The target was a DUF4222 domain-containing protein from Enterobacteriaceae.

Target sequence: MFSLVQRGQLYADDNGWPVIIYDCDARRVVCRRENGRLRPVSIGEFNGRFERLEHDEYRQIKAEMAQEENIKNLRALRGRSG

Starting antibody Fv, numbered sequentially along each chain: VH: QVQLQESGPGLVKPSETLSLTCTVSGFSVSNYWLHWVRQAPGKGLEWLGVIDYSGNANYNTPFTSRLTISVDTSKNQFSLKLSSVTAADTAVYYCARQKVRTFKHWGQGTLVTVSS VL: EIVLTQSPDFQSVTPKEKVTITCRASQSVLTWLHWYQQKPDQSPKLLIKHTKFLLSGIPSRFSGSGSGTDFTLTINSLEAEDAATYYCQQMRESPFTFGQGTKLEIK

Co-folded model of the target and the binder:
């Protein structure tokens, strides 16, 4: 069901990176990532690359992306010496 | 009204190159990660590879020396070339679009037979 | 490479019975595990994403559960239209892999 993009809505990009809608207008959607960084995204890119998530799905994906990132960071530190 | 459609020759001779094109509508190839998957007759699904919207491809290990996936943004298509084919490459080939790490949209599939 | 092993490979089932299909991963996929249904001469159809989330339009008799390495697809009361082959898929890491499939037939 399509509705207007609104502040506070929960989305993820095509690779699973979670965002919350911070602001939007006719030209762009400003997405807030988990680390607090704001990223403006054009309407065309947003409509093509992001999907609205239900609250429970967002929570699951957010937790698992964070876990994957932690694992990647630990591997990168260990891999530097090899 | 997202649609993907595979096309290409249904018959390819051994040792030649299998070449397929996926034509898409309802979205731009430049905005998605796009995959090829195949299924030998009576067998399961096998992931072949992906191309991201920066043009970088990643291939399943057995195919790294034979497989090329490429994109043509002007035609809104992406394609597969598999060199040096044998009868083991006989399969239905599917293109699929990734969204939030899933394949909700698939092409209808096209059978390619490798035979003398 | 993460290998997914489904069980059973084949099952002949009476309508209205409960069906359970398992998928075991050779290493953790967290919950990046999806279930597809494929009928003869058709492309795969995504049923359940991320372990347990039903796609729109999928009947509520289908459910998914699990995490890590052990996952289950359940059909609570089998309908004739559910005769198909079912595949699990992981997308935690490349190469992305599918289980070998589970074929369900109606008795």
């Amino acid at each position: 069901m399509f509705s207007l993009v609104q502040r506070g809505q929960l989305y993820a990009d095509d690779n699973g990176w979670p965002v919350i809608i911070y602001d939007c207008d006719a030209r762009r959607v400003v997405c807030r990532r988990e680390n607090g960084r704001l990223r403006p995204v054009s309407i065309g890119e947003f409509n093509g690359r992001f999907e609205r998530l239900e609250h429970d799905e967002y929570r699951q994906i957010k937790a698992e992306m964070a876990q994957e990132e932690n694992i990647k960071n630990l591997r990168a530190l260990r891999g530097r010496s090899g | 009204q997202v649609q993907l459609q595979e096309s290409g020759p249904g018959l390819v001779k051994p040792s030649e190159t299998l070449s397929l094109t996926c034509t898409v509508s309802g979205f731009s190839v430049s905005n998605y990660w796009l995959h090829w998957v195949r299924q030998a007759p009576g067998k399961g699904l096998e992931w072949l590879g992906v191309i991201d919207y920066s043009g970088n491809a990643n291939y399943n290990t057995p195919f790294t020396s034979r497989l090329t996936i490429s994109v043509d943004t002007s035609k809104n298509q992406f394609s597969l070339k598999l060199s040096s084919v044998t009868a083991a490459d006989t399969a239905v080939y599917y293109c699929a679009r990734q969204k939030v790490r899933t394949f909700k949209h698939w092409g209808q599939g096209t059978l390619v037979t490798v035979s003398s | 490479e993460i290998v997914l092993t489904q069980s059973p490979d084949f099952q002949s089932v009476t309508p209205k019975e409960k069906v359970t299909i398992t998928c075991r991963a050779s290493q953790s996929v967290l919950t990046w595990l999806h279930w597809y249904q494929q009928k003869p001469d058709q492309s795969p159809k995504l049923l359940i994403k991320h372990t347990k989330f039903l796609l729109s339009g999928i009947p509520s008799r289908f459910s998914g559960s699990g995490s890590g390495t052990d996952f289950t697809l359940t059909i609570n009361s089998l309908e004739a239209e559910d005769a198909a082959t079912y595949y699990c898929q992981q997308m935690r890491e490349s190469p992305f892999t599918f289980g070998q499939g589970t074929k369900l037939e109606i008795k």

All structures and binding effects described here were computed, and confirming them would take experiments.

The first design combined VH Trp33Met with VL Trp32Tyr. The VH tryptophan only grazed target Asp14 and Asn15, whereas the VL tryptophan lay against target Ile61, Glu64 and Met65 and hydrogen-bonded to Glu68. The calculation strongly disfavored the pair and gave no reliable complex. Tyrosine may have covered that helical surface less well, although either swap could have been responsible.

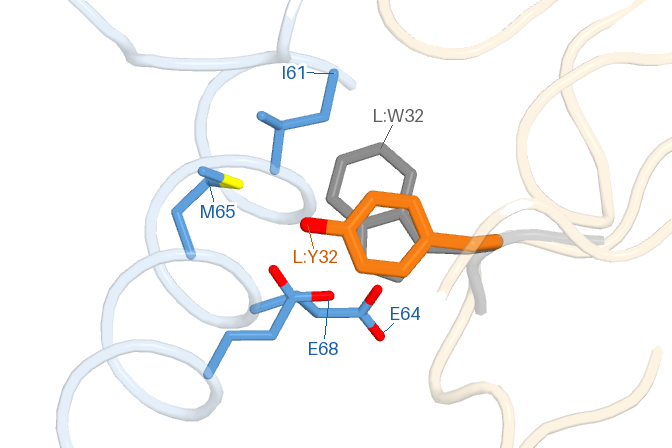
VL Trp32Tyr laid onto the earlier pose, with the old side chain gray, the new one orange and target Ile61, Glu64, Met65 and Glu68 blue. Dashes in these pictures mark polar contacts in a single prediction; the discussion ignores those that don't recur across predictions.

The second design paired VH Lys104Arg with VL Thr31Gly. The lysine had no steady partner, while the threonine packed against and hydrogen-bonded to target Gln60 and Glu64. Predicted affinity was higher, and this became the parent sequence. VH Arg104 formed a salt bridge with target Glu51, VL Gly31 kept a backbone hydrogen bond to target Glu64, and VL His50 traded its bond to target Gln60 for one to Glu64. Arginine's longer reach may have helped, but its effect was not separated from the glycine's.

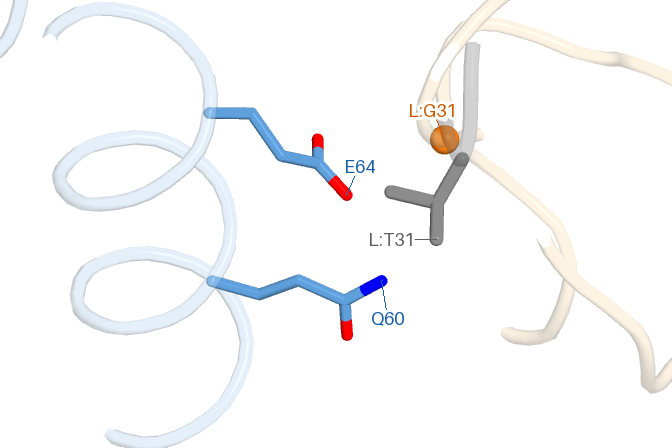
VL Thr31Gly beside target Gln60 and Glu64.

VH Trp33Met and VL Trp32Tyr were then applied to the new parent sequence, where the VH tryptophan rested on target Asn15 and the VL tryptophan on target Ile61 and Met65. A large predicted loss followed, again without a dependable binding orientation. The intervening swaps had apparently not made this pair tolerable.

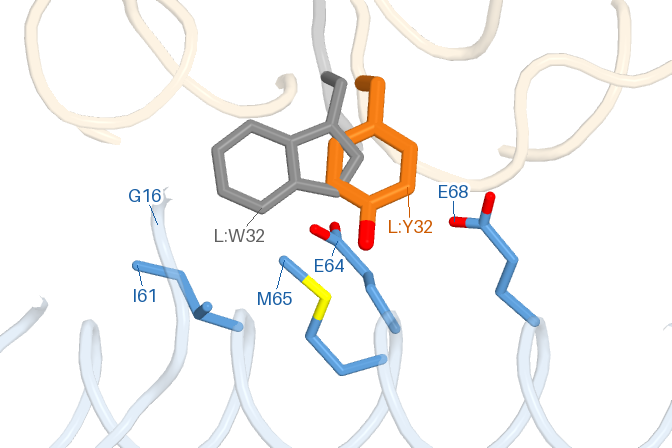
VL Trp32Tyr with target Gly16, Ile61, Glu64, Met65 and Glu68.

Next came VH Tyr32Asp and VL Arg92Thr. The tyrosine lay against target Gly48 and hydrogen-bonded to its backbone, and the arginine formed a salt bridge with target Glu68. Predicted affinity was essentially unchanged, so the parent sequence was kept. VH Asp32 sat near the like charge of target Asp14, and VL Thr92 scarcely reached target Glu68. New packing of VH Asn31 on target Gly48 and a salt bridge from VH Lys99 to target Asp14 may have compensated.

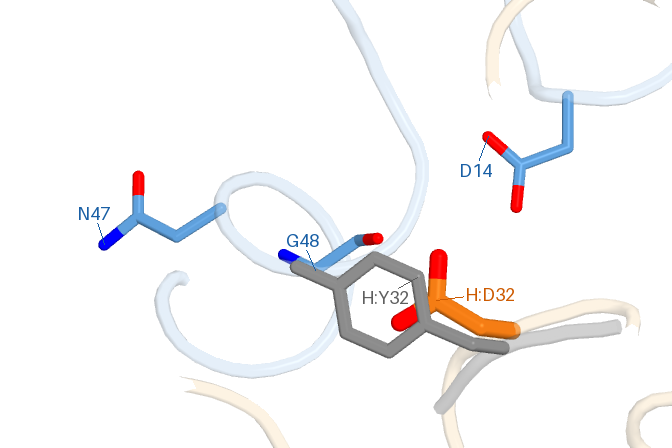
VH Tyr32Asp near target Asp14, Asn47 and Gly48.

VH Lys99His and VL Trp32Asn replaced a lysine that hydrogen-bonded to the backbone of target Phe50 and the tryptophan covering target Ile61 and Met65. Predicted affinity was far lower, and the antibody could not be placed with confidence. Small, polar asparagine was probably a poor match for that nonpolar patch, though the histidine may also have contributed.

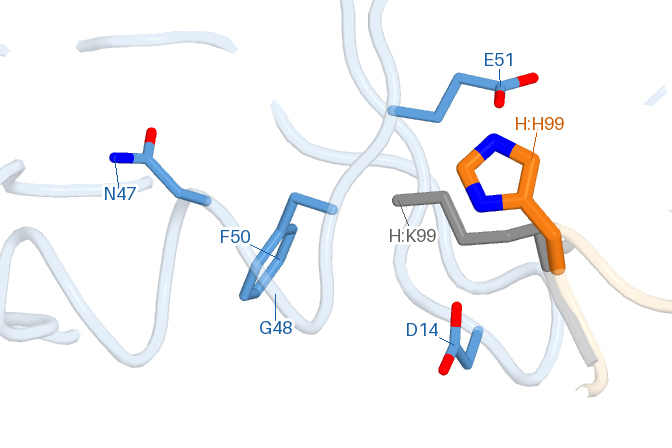
VH Lys99His laid onto the earlier pose, with target Asp14, Gly48, Phe50 and Glu51.

Another design joined VH Trp33Leu to VL Lys49Asn. The tryptophan contacted target Asn15, and the lysine, a framework residue, formed salt bridges with target Glu51 and Glu57. This combination was heavily disfavored by the calculation. No trustworthy structure emerged, but removing a positive charge from between two carboxylates was one plausible cause.

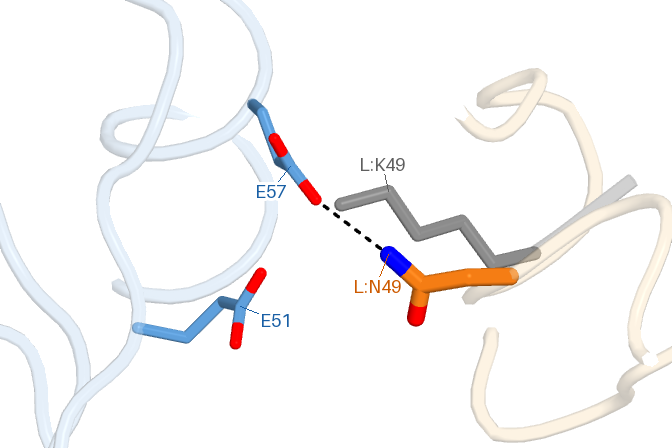
VL Lys49Asn beside target Glu51 and Glu57.

VH Arg101Lys and VH Arg104Gly both altered CDR-H3. Arg101 hydrogen-bonded to the backbones of target Asp14 and Asn15, packed against Asn15 and Met65, and paired with Glu68; VH Arg104 paired with target Glu51. The result was a large predicted loss, with the binding geometry left uncertain. Lysine retained the charge but lacked arginine's broad hydrogen-bonding group, and glycine could form no salt bridge, so either might have mattered.

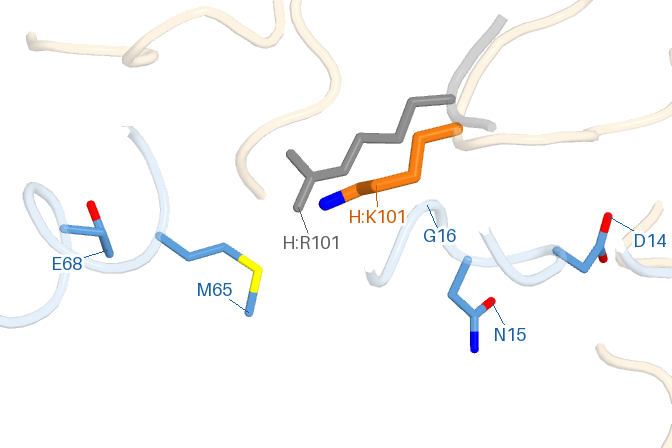
VH Arg101Lys among target Asp14, Asn15, Gly16, Met65 and Glu68.

VH Asn31Glu was tested with VH Lys99Phe. The asparagine lightly brushed target Asp14, Gly44, Gly48 and Arg49, and the lysine bonded to the backbone of target Phe50. Predicted affinity fell sharply, and no reliable complex was obtained. Both swaps made the binder less positive near acidic target residues, which may have been the difficulty.

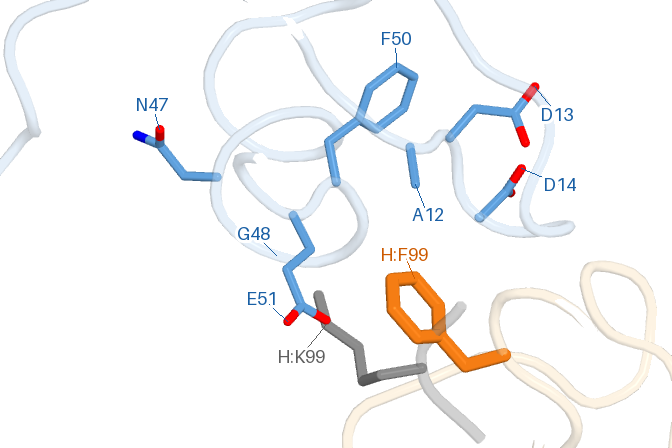
VH Lys99Phe with target residues including Asp14, Gly48, Phe50 and Glu51.

The single swap VL Arg92Leu replaced an arginine paired with target Glu68. The calculation showed no clear preference, and the parent sequence stayed. The leucine packed against target Glu68 and bonded through its backbone to Lys72, while VL Gln27 engaged target Arg75. VH Ser30 and Lys99, however, lost hydrogen bonds. As with threonine earlier, the salt bridge at this position appeared replaceable.

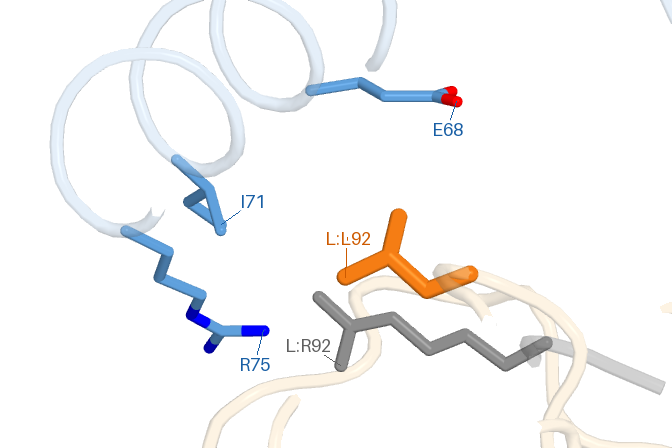
VL Arg92Leu near target Glu68, Ile71 and Arg75.

VH Ser30Gly and VH Tyr32Phe changed CDR-H1, where the serine's backbone bonded to target Arg49 and the tyrosine packed against and bonded to target Gly48. The design gave a predicted gain and became the parent sequence. VH Gly30 preserved the backbone bond, and VH Phe32 made no persistent contact, but VH Arg97 now bonded to the backbone of target Gly48. Removing the hydroxyl groups may have let the loops settle differently, though neither swap was tested alone.

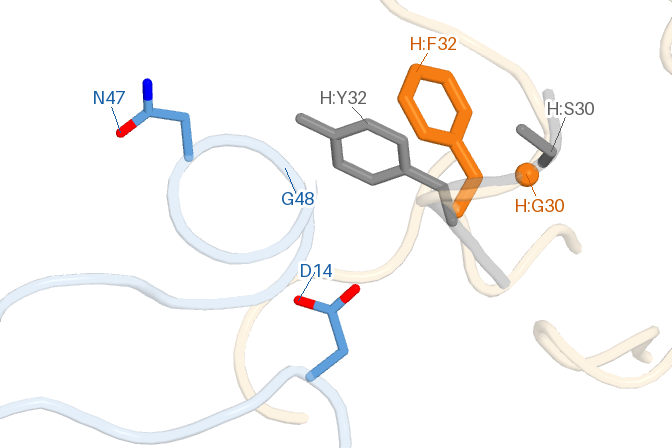
VH Tyr32Phe and Ser30Gly with target Asp14, Asn47 and Gly48.

VH Arg101Leu was then combined with VL Lys52Arg. The original arginine linked target Asp14 and Asn15 with Met65 and Glu68, whereas the lysine merely skimmed target Gln60. Predicted affinity was much lower. VL Arg52 gained a salt bridge to target Asp56 and a hydrogen bond to Gln60, but VH Leu101 only grazed target Asn15 and Gly16, and VH Val100 lost its backbone bond to target Asp14. The disruption of CDR-H3 probably outweighed the added contacts.

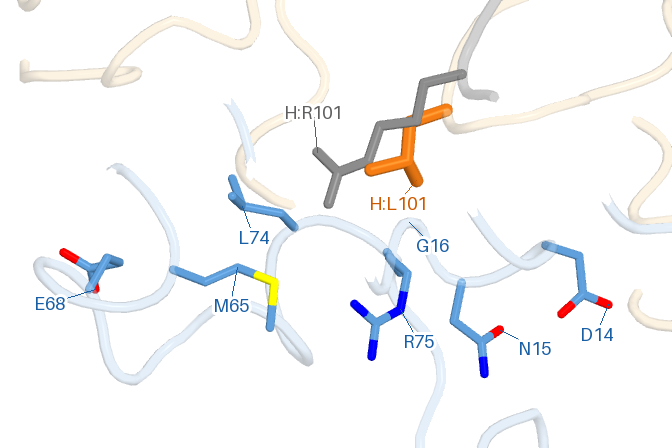
VH Arg101Leu with target residues including Asp14, Asn15, Gly16, Met65 and Glu68.

A related design paired VH Arg101Leu with VH Arg97Thr, replacing that same arginine and the one bonded to target Gly48. The calculation strongly disfavored it. The antibody shifted, VH Leu101 lay against target Leu74, and VH Thr97 found no steady partner. VH Gln98 and Val100 both lost their bonds to target Asp14, consistent with VH Arg101 having helped to hold the loop in place.

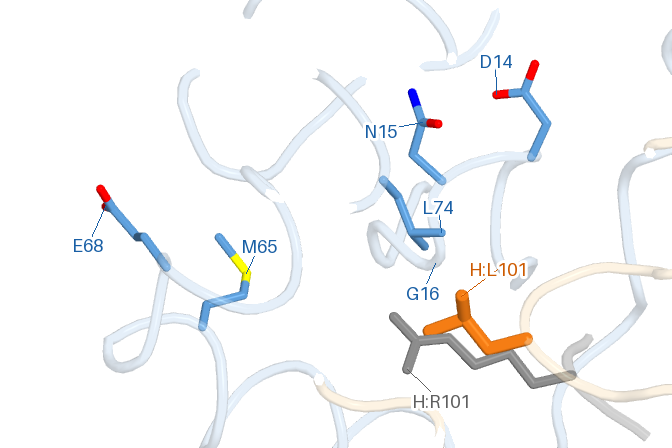
VH Arg101Leu alongside target Asp14, Asn15, Met65, Glu68 and Leu74.

VH Trp33Ile, made alone, replaced the tryptophan resting on target Asn15. It was favored by the calculation and entered the parent sequence. The isoleucine made only glancing contact with target Asp14 and Asn15, which did not explain the gain. Elsewhere, hydrogen bonds appeared from VH Asn31 to target Gly44 and from VL Trp32 to target Glu68, so the smaller residue may have eased the overall fit. The earlier losses with methionine and leucine here might therefore have come from their accompanying swaps.

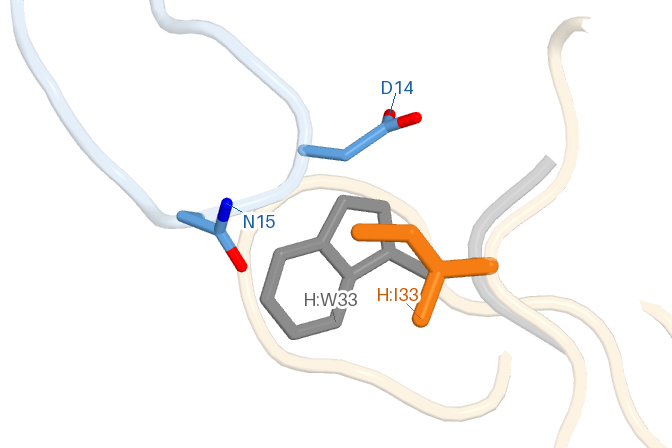
VH Trp33Ile beside target Asp14 and Asn15.

VH Ile33Asp changed the same position, lightly touching target Asp14 and Asn15. The predicted loss was large. The new carboxylate lay close to target Asp14, suggesting charge repulsion, and neighboring contacts rearranged, with VH Gly30 losing its bond to target Arg49.

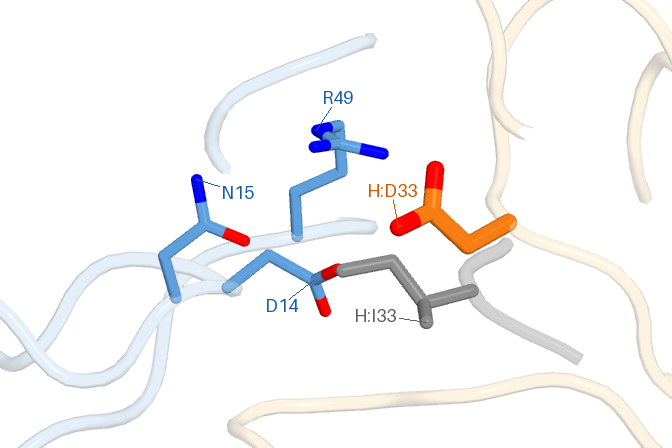
VH Ile33Asp near target Asp14, Asn15 and Arg49.

VL Gly31Glu was paired with VL Phe53Pro. The glycine's backbone bonded to target Glu64, and the phenylalanine lay across target Asp56, Glu57 and Gln60. Predicted affinity dropped steeply, and the complex could not be modelled confidently. Glutamate may have been repelled by the acidic helix, while proline removed an aromatic surface and could have distorted CDR-L2.

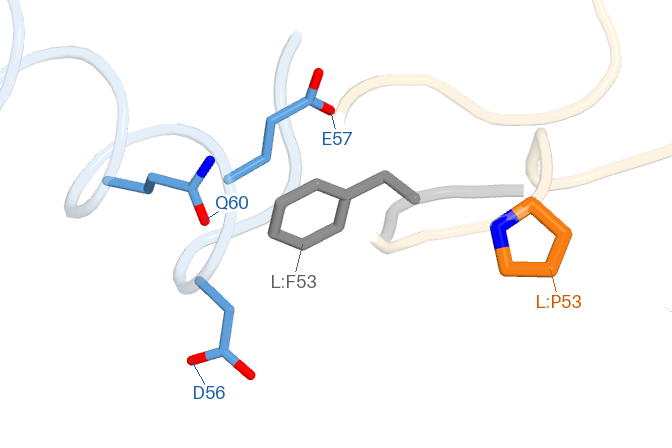
VL Phe53Pro laid onto the earlier pose, with target Asp56, Glu57 and Gln60.

The best design carried VH Ser30Gly, Tyr32Phe, Trp33Ile and Lys104Arg with VL Thr31Gly. Its interface was confidently modelled, and its predicted affinity was far higher than that of the starting antibody.

Final sequence: VH: QVQLQESGPGLVKPSETLSLTCTVSGFSVGNFILHWVRQAPGKGLEWLGVIDYSGNANYNTPFTSRLTISVDTSKNQFSLKLSSVTAADTAVYYCARQKVRTFRHWGQGTLVTVSS VL: EIVLTQSPDFQSVTPKEKVTITCRASQSVLGWLHWYQQKPDQSPKLLIKHTKFLLSGIPSRFSGSGSGTDFTLTINSLEAEDAATYYCQQMRESPFTFGQGTKLEIK

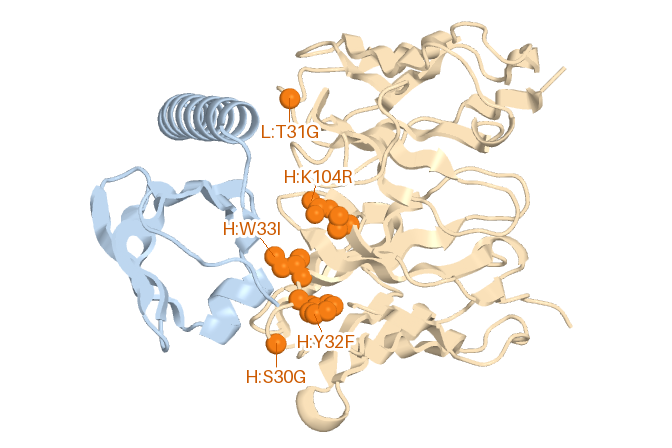
The final complex, with the target pale blue, the binder pale orange and side chains that differ from the start as orange spheres.

Overall, the predictions favored positive side chains facing the target's carboxylates: VH Arg101 at Glu68, VH Arg104 at Glu51, VH Lys99 at Asp14, and VL Lys49 at Glu51 and Glu57. VH residues 98, 100 and 101 held the backbone of target Asp14, while aromatic VL Trp32 and Phe53 covered the target's helix. Isoleucine was preferred at VH 33, glycine sufficed for the backbone bonds at VH 30 and VL 31, and VL 92 tolerated uncharged residues. The calculations argued against aspartate at VH 33 and, on the less direct evidence of paired swaps, against replacing those positive or aromatic anchors.